A methionine sits in a loop of the target, a cyanobacterial Crp-type helix-turn-helix domain protein, offering a greasy side chain amid charged neighbours. A 67-residue minibinder lays its second helix across this methionine and the nearby strands, while the following loop reaches further along the surface.

Target sequence: MIYLETTTSRVYKRREMLPRRDSFIWKIESGVVRSLTWTEDGQVICSGLWANGDVIGSELTNLRPYEMECLTDVQLTDVPRSQWGDYVDEIIRHSQTKEFLLKISHCRAKDDALRQLLGWLTYRFGEDDRHGRLIGLQLTHQELADLIGSTRVTVTRIINDLEKVGFISRKGRKLLFLAESADQWHYEI

Starting binder: MEFDLEDFIKRVRASGNLRPMRLFVKRIAQAYERGRPLDDADTPLQLELYEYLKENKDFEKIEKKFY

Here is the predicted structure of the unmutated complex.
């Protein structure tokens, strides 16, 4: 009998980097991971945000350099190649998420890019609130910038502008998508 | 020939790569601390540092130099 690699559960802490593994992907059981690459001049690009129900891993991309950073505490289950057929829907959704983020990172108007990103974050991570939808994931302005191909300073300016016009507000360190603004956005999943 | 870490840091800073190199050092340190096989380097800068890190395991001090 040849012993093959077995599926196992793994726990990582906020801000830890995930190892890269051949012949496996992970299913995220809890928490949030971001995937990163960068250009030769050091511009960091976030290629995805991945949470409960998503699959991630170096086998799903040919990007190099490539890093996966935990934004929260994370629990993962190894998914060996022999089981990938059970995760076709998750793999398809992984590809679709990357296509969406690629599109918005190419918006020349970064205020439009950020509005679309906030709409997607509300869809993926939103929680009902009495005044709108609370984005349940806390992201820094730098992390938002990495997602839309912008700078922290530009993101800060746009967030302040959106708050002034009542498109969003702040609840603690999280963003609240106000109810009227939520009706203005629609996107394909 | 000896690797000059301070000169390397200057080159990383000049190229805009401080943030990427922090992430890389963190990944290598975590692999070492957990007794996992070390991951490969993807870029020339990572490879230069990786060869140094194989011989110099003071990852906390090294990571701090990229801030």
């Amino acid at each position: 009998m040849i012993y093959l690699e077995t599926t196992t559960s793994r726990v990582y802490k906020r801000r830890e980097m995930l190892p890269r593994r051949d012949s496996f992907i992970w299913k995220i059981e809890s928490g949030v991971v971001r995937s990163l690459t960068w250009t030769e001049d050091g511009q960091v690009i976030c290629s995805g945000l991945w949470a409960n129900g998503d699959v991630i891993g170096s086998e799903l991309t040919n990007l190099r350099p490539y890093e996966m950073e935990c934004l929260t505490d994370v629990q993962l289950t190894d998914v060996p190649r022999s089981q990938w057929g059970d995760y076709v829907d998750e793999i398809i959704r992984h590809s679709q998420t990357k296509e969406f983020l690629l599109k918005i990172s190419h918006c020349r108007a970064k205020d439009d890019a950020l509005r679309q990103l906030l709409g997607w974050l509300t869809y993926r991570f939103g929680e009902d609130d009495r005044h709108g939808r609370l984005i349940g994931l806390q992201l820094t302005h730098q992390e938002l910038a990495d997602l839309i191909g912008s700078t922290r300073v530009t993101v800060t300016r746009i967030i302040n502008d959106l708050e002034k016009v009542g498109f969003i507000s702040r609840k603690g360190r999280k963003l609240l998508f106000l109810a009227e603004s939520a009706d203005q956005w629609h996107y394909e999943i | 020939m000896e690797f000059d870490l301070e000169d390397f840091i200057k080159r990383v800073r000049a190229s805009g790569n401080l943030r990427p190199m922090r992430l890389f050092v963190k990944r290598i340190a975590q692999a070492y601390e957990r007794g996992r096989p070390l991951d490969d380097a993807d870029t020339p800068l990572q490879l230069e540092l990786y060869e140094y890190l194989k011989e110099n395991k003071d990852f906390e001090k090294i990571e701090k130099k990229f801030y």

Every structure and binding outcome here is computed, not measured. Each step makes replacements in the incumbent, the best binder so far, and is judged against it.

Step 1 makes Arg36→Glu and Asp39→Gln in the binder's loop, and the variant should come out ahead of the starting design. Both original residues only graze the target. Glu36 forms a salt bridge with target Arg10 and rests on Pro19, while Gln39 lies against target Pro19 and Arg20 and hydrogen-bonds to the Arg20 backbone. A more closely seated loop plausibly explains the gain, and both replacements are kept.

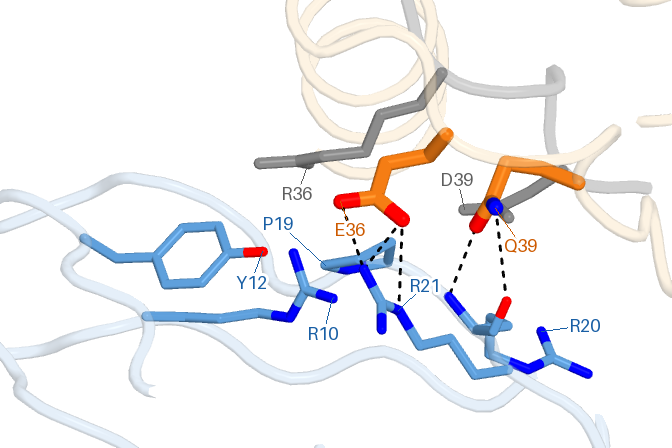
Arg36→Glu and Asp39→Gln near target Arg10, Tyr12, Pro19 and Arg20, with old side chains gray, new ones orange and target residues blue. Throughout, dashed lines are the polar contacts of just the one model drawn; some don't hold up in repeat predictions, and the text doesn't count them.

Step 2 brings Gln30→Thr and Arg34→His to the second helix, and the predicted interface is likely better than the incumbent's. Thr30 keeps glutamine's hydrogen bond to the target's Met17 backbone and extends its packing from Glu16 to Tyr12 and Met17. His34 gives up a backbone bond to target Val11 and trades a salt bridge with Glu16 for a hydrogen bond. Binder Glu36 now bonds to target Tyr12, suggesting that shorter side chains let this region nestle closer. Both carry forward.

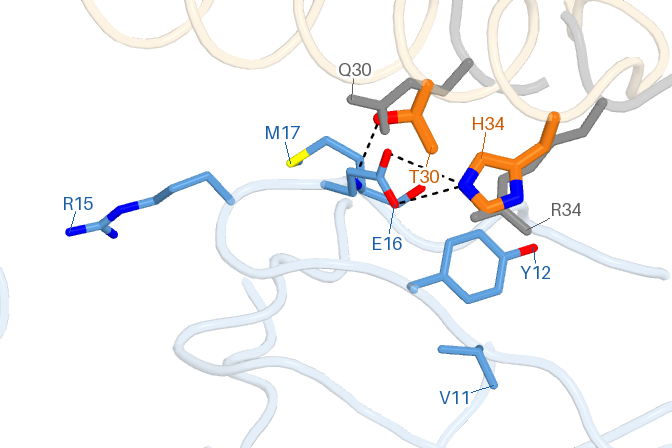
Gln30→Thr and Arg34→His beside target Val11, Tyr12, Glu16 and Met17.

In step 3, the predicted affinity with Arg19→Lys and Asp42→Asn falls behind the incumbent's. Lys19 stays positive but loses arginine's salt bridge with target Asp146 and its packing on Gln142, perhaps for lack of reach. Neutral Asn42 loses the salt bridge with target Arg20 and the contacts with Pro65 and Tyr66. Either replacement could be responsible, and neither is kept.

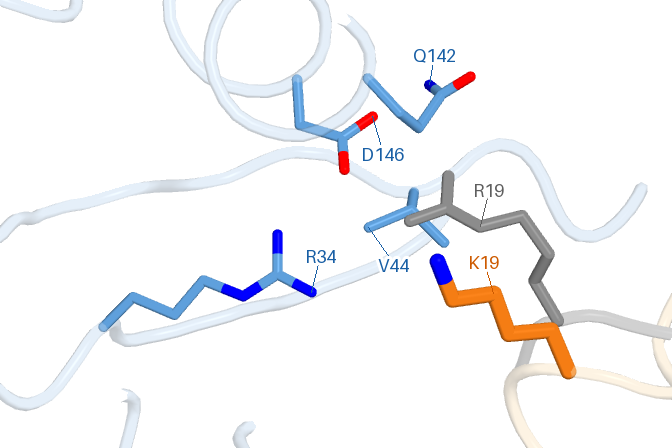
Arg19→Lys with target Arg34, Val44, Gln142 and Asp146.

Step 4 tries two loop replacements, Gly16→His and Asp40→Thr, which should finish level with the incumbent. Histidine, like glycine, only brushes target Asp41 and Gly42, so its extra bulk finds no partner. Thr40 loses a main-chain hydrogen bond to target Arg20 at no evident net cost. The incumbent stays.

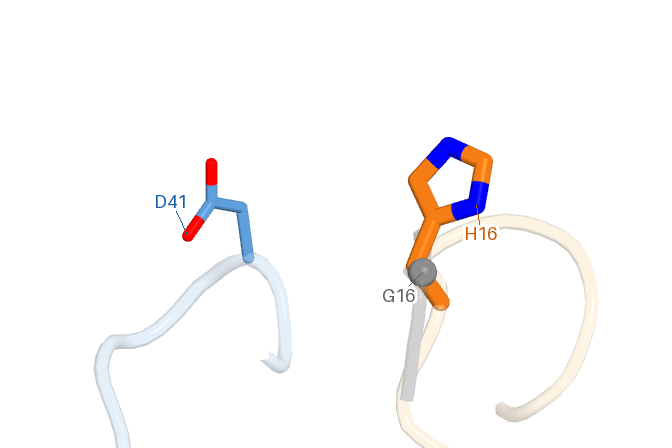
Gly16→His near target Asp41.

With Lys26→Tyr and Arg27→Met in step 5, the modelled interface is likely worse. Both new side chains still cover target Met17, but the salt bridges from binder position 26 to target Glu69 and from 27 to Glu67 disappear. The binder's loop also loosens its hold on target Arg20. Packing alone seems a poor substitute for charge beside these glutamates, and the pair is dropped.

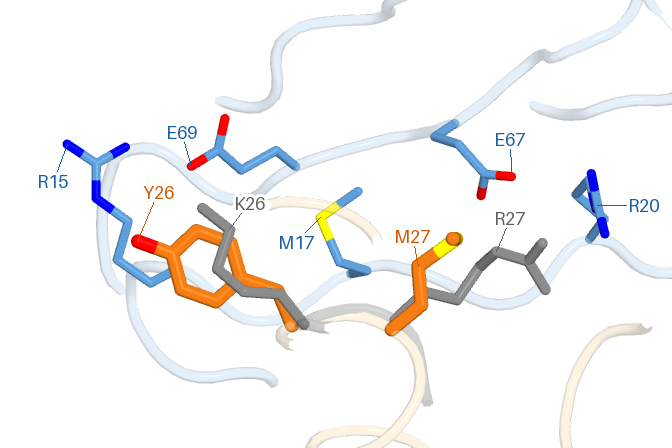
Lys26→Tyr and Arg27→Met among target Arg15, Met17, Glu67 and Glu69.

For Asn17→His and Asp42→Thr in step 6, computed affinity comes out even. His17 preserves the hydrogen bond to the target's Glu40 backbone and adds packing on Asp41 and Gly42. Thr42 has no lasting contact, giving up the salt bridge with target Arg20 but also escaping the like charge of Glu67. Gains may offset losses, or Asp42 may matter less than its contacts suggest. The incumbent is unchanged.

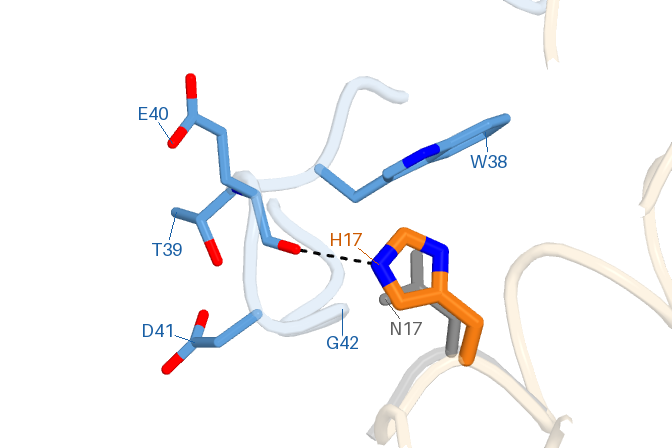
Asn17→His beside target Trp38, Glu40, Asp41 and Gly42.

Step 7 introduces Lys26→Arg and Glu33→Lys, a variant expected to beat the incumbent. Arg26 retains lysine's contacts with target Met17 and Glu69, and also packs on Arg15 and hydrogen-bonds to its backbone, despite their like charges. Position 33, previously out of contact, now forms a salt bridge with target Glu16, and binder Glu63 pairs with target Arg15. Better charge matching along this target loop is a reasonable explanation. Both replacements join the incumbent.

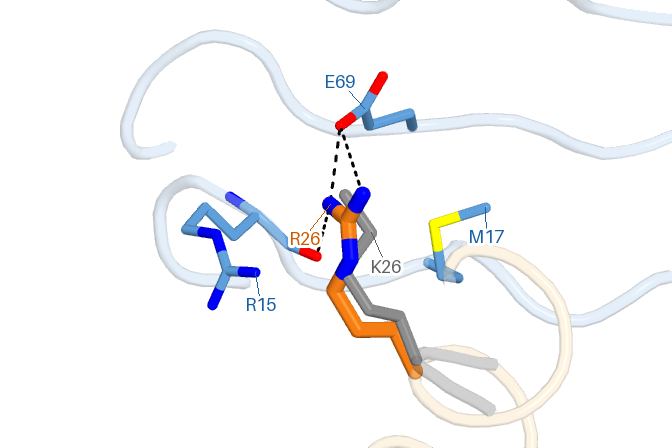
Lys26→Arg with target Arg15, Met17 and Glu69.

Step 8 combines Arg26→Tyr with Glu36→Arg, and the predicted interface is much worse. Tyr26 still touches target Arg15 and Met17 but cannot form a salt bridge with Glu69. Arg36 keeps only target Pro19, losing both the hydrogen bond and the packing with Tyr12. Two separate anchors weaken at once, which may account for the size of the drop. Both are rejected.

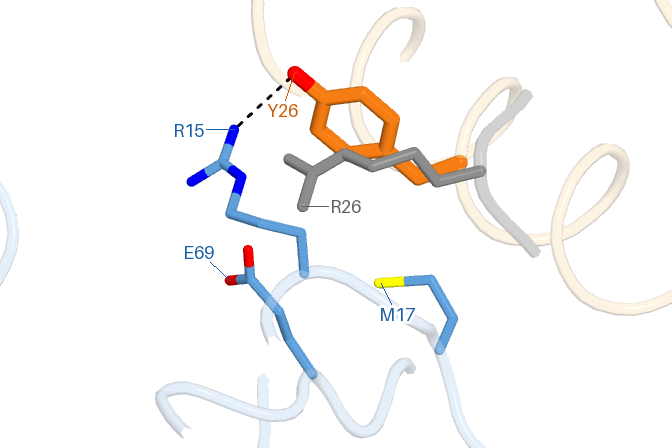
Arg26→Tyr with target Arg15, Met17 and Glu69.

In step 9, Leu23→Phe and Leu53→Val leave predicted affinity about even. Leu23 sits on a hydrophobic patch formed by target Met17, Leu36 and Trp38. Phenylalanine keeps the first two and exchanges Trp38 for Val44, apparently a fair trade. Position 53, in the binder's third helix, stays clear of the target with either residue. Neither is adopted.

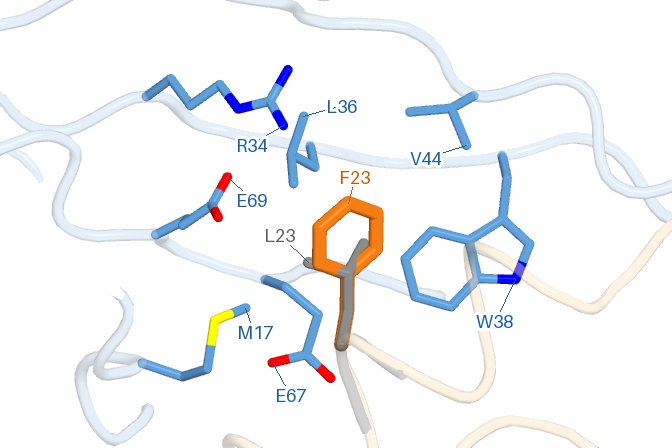
Leu23→Phe among target Met17, Leu36, Trp38 and Val44.

Step 10 makes Pro20→Ser and Arg26→His, which should trail the incumbent. Proline's ring fits against target Trp38, Gly42 and Val44, whereas small, polar serine touches only Trp38. Histidine, shorter than arginine and mostly neutral, keeps target Met17 but loses Arg15 and Glu69. Binder Glu63 also loses its salt bridge. With both positions making poorer contact, the blame cannot be divided, and the incumbent stands.

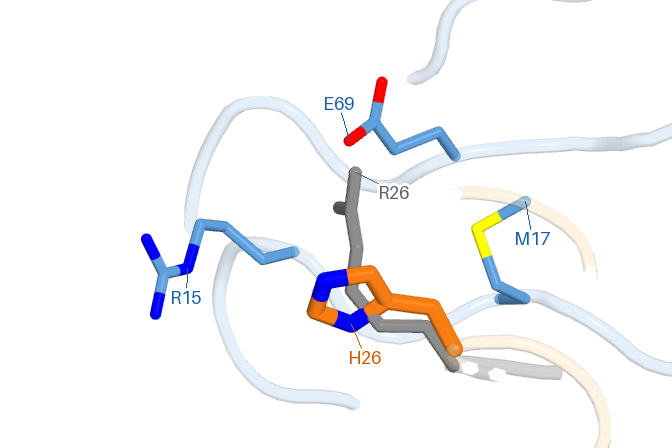
Arg26→His with target Arg15, Met17 and Glu69.

With Pro20→Glu and Phe24→Leu in step 11, the computed interface is likely worse. Glu20 gains a hydrogen bond to target Trp38 but leaves Gly42 and Val44, and a carboxylate probably suits this nonpolar spot poorly. Position 24 makes no steady target contact before or after, though it could affect the binder's own packing. The variant is set aside.

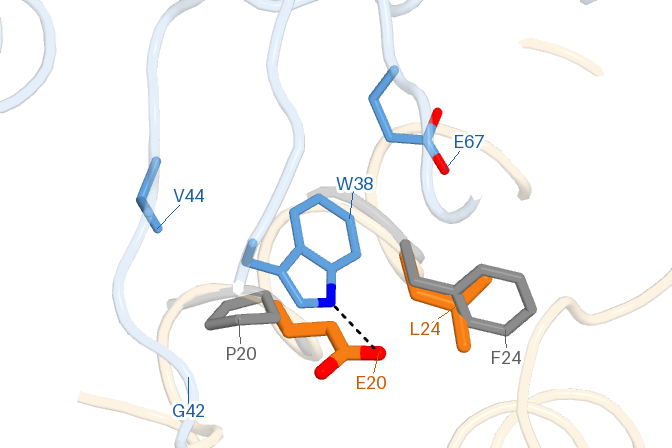
Pro20→Glu and Phe24→Leu, shown with target Trp38, Gly42 and Val44.

Step 12 pairs Asn17→Met with Leu23→Phe, and modelled affinity comes out level. The binder's new methionine swaps the hydrogen bond to the target's Glu40 backbone for packing on Trp38. Phe23 again moves from target Trp38 to Val44, and here also touches Glu69. A second tie with phenylalanine suggests that the patch accepts a larger hydrophobe without rewarding it. Neither is retained.

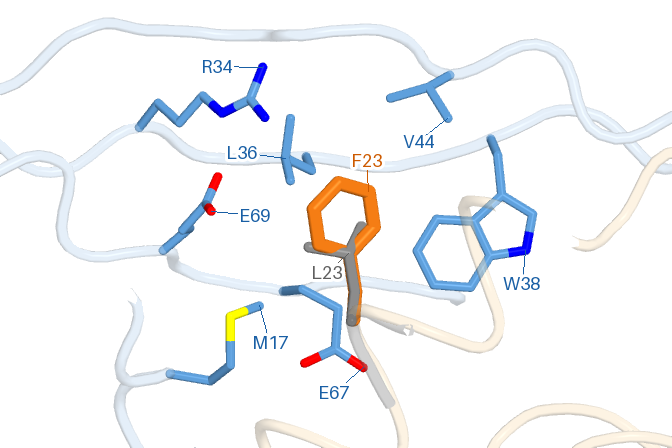
Leu23→Phe with target Met17, Leu36, Trp38, Val44 and Glu69.

Step 13 tries Asn17→Gly and Arg26→Lys, which are expected to fall behind. Gly17 loses the bond to the target's Glu40 backbone. Lys26 keeps the salt bridge with target Glu69, yet stays near the positive Arg15 without packing on it or bonding to its backbone. Since step 12 tolerates losing the Glu40 bond, suspicion falls on lysine, although glycine may also loosen the helix. The incumbent holds.

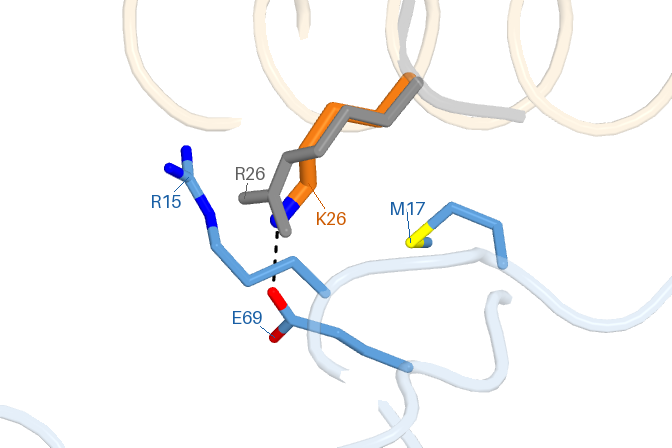
Arg26→Lys with target Arg15, Met17 and Glu69.

Step 14 restores two starting residues through Thr30→Gln and Gln39→Asp, and the predicted interface is far worse. Gln30 touches only target Glu16, losing Tyr12 and both the packing and the backbone bond at Met17. Binder residues 26, 33 and 36 lose packing too. Asp39 keeps its contacts with target Arg20 and even adds a salt bridge, so the contacts point toward position 30, without isolating it. Both reversions are discarded.

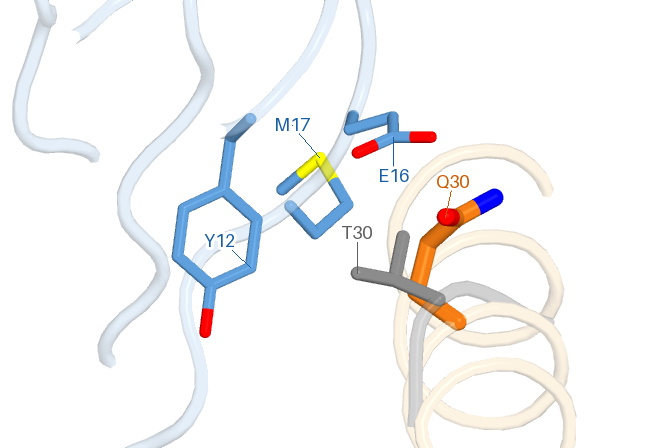
Thr30→Gln beside target Tyr12, Glu16 and Met17.

In step 15, predicted affinity with Pro20→Tyr and Arg27→His comes out behind. Tyr20 touches target Trp38 and Pro65 but abandons Gly42 and Val44, as serine and glutamate do, so proline's compact shape may be what fits. His27 still covers target Met17 but reduces the salt bridge with Glu67 to a hydrogen bond. The pair is not kept.

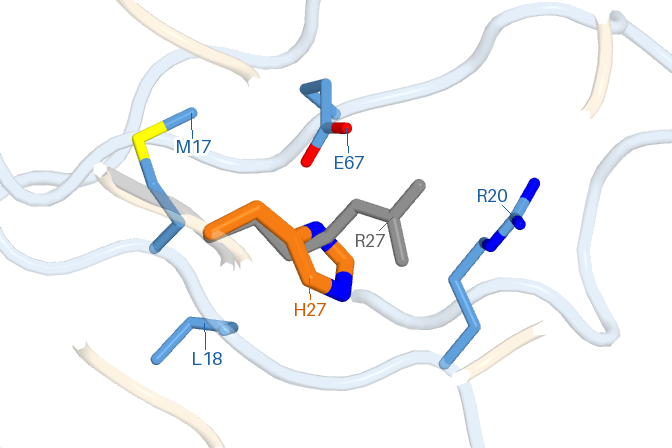
Arg27→His among target Met17, Arg20 and Glu67.

The best design overall is the incumbent from step 7, carrying Lys26→Arg, Gln30→Thr, Glu33→Lys, Arg34→His, Arg36→Glu and Asp39→Gln. It is predicted to bind far better than the starting design, with a confidently modelled interface.

Final binder: MEFDLEDFIKRVRASGNLRPMRLFVRRIATAYKHGEPLQDADTPLQLELYEYLKENKDFEKIEKKFY

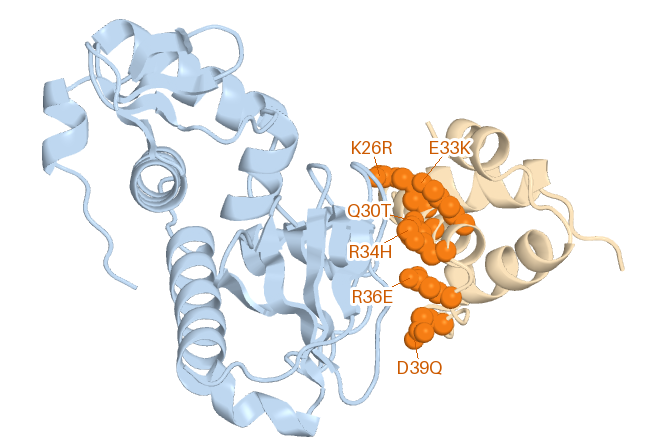
The final complex, with the target pale blue, the binder pale orange and side chains that differ from the start as orange spheres.

Because the replacements come in pairs, preferences at single positions remain inferences. The predictions favor a binder that surrounds target Met17 with a hydrophobe at 23, either leucine or phenylalanine, arginines at 26 and 27, and a compact threonine at 30. Those arginines pair with target Glu69 and Glu67, while binder Arg19 reaches target Asp146 and binder Pro20 fits against target Trp38, Gly42 and Val44. Further along, the favored design meets target Glu16 with Lys33 and His34, Tyr12 with Glu36, and the Arg20 backbone with Gln39. Binder positions 16, 17, 40, 42 and 53 appear more forgiving.

The predictions argue against removing the positive charge at 26 or 27, replacing Pro20, assuming that lysine can stand in for arginine, or returning to glutamine at 30 or arginine at 36. They favor close packing and backbone hydrogen bonds along the target's Tyr12 to Arg20 stretch, with matching charges around it.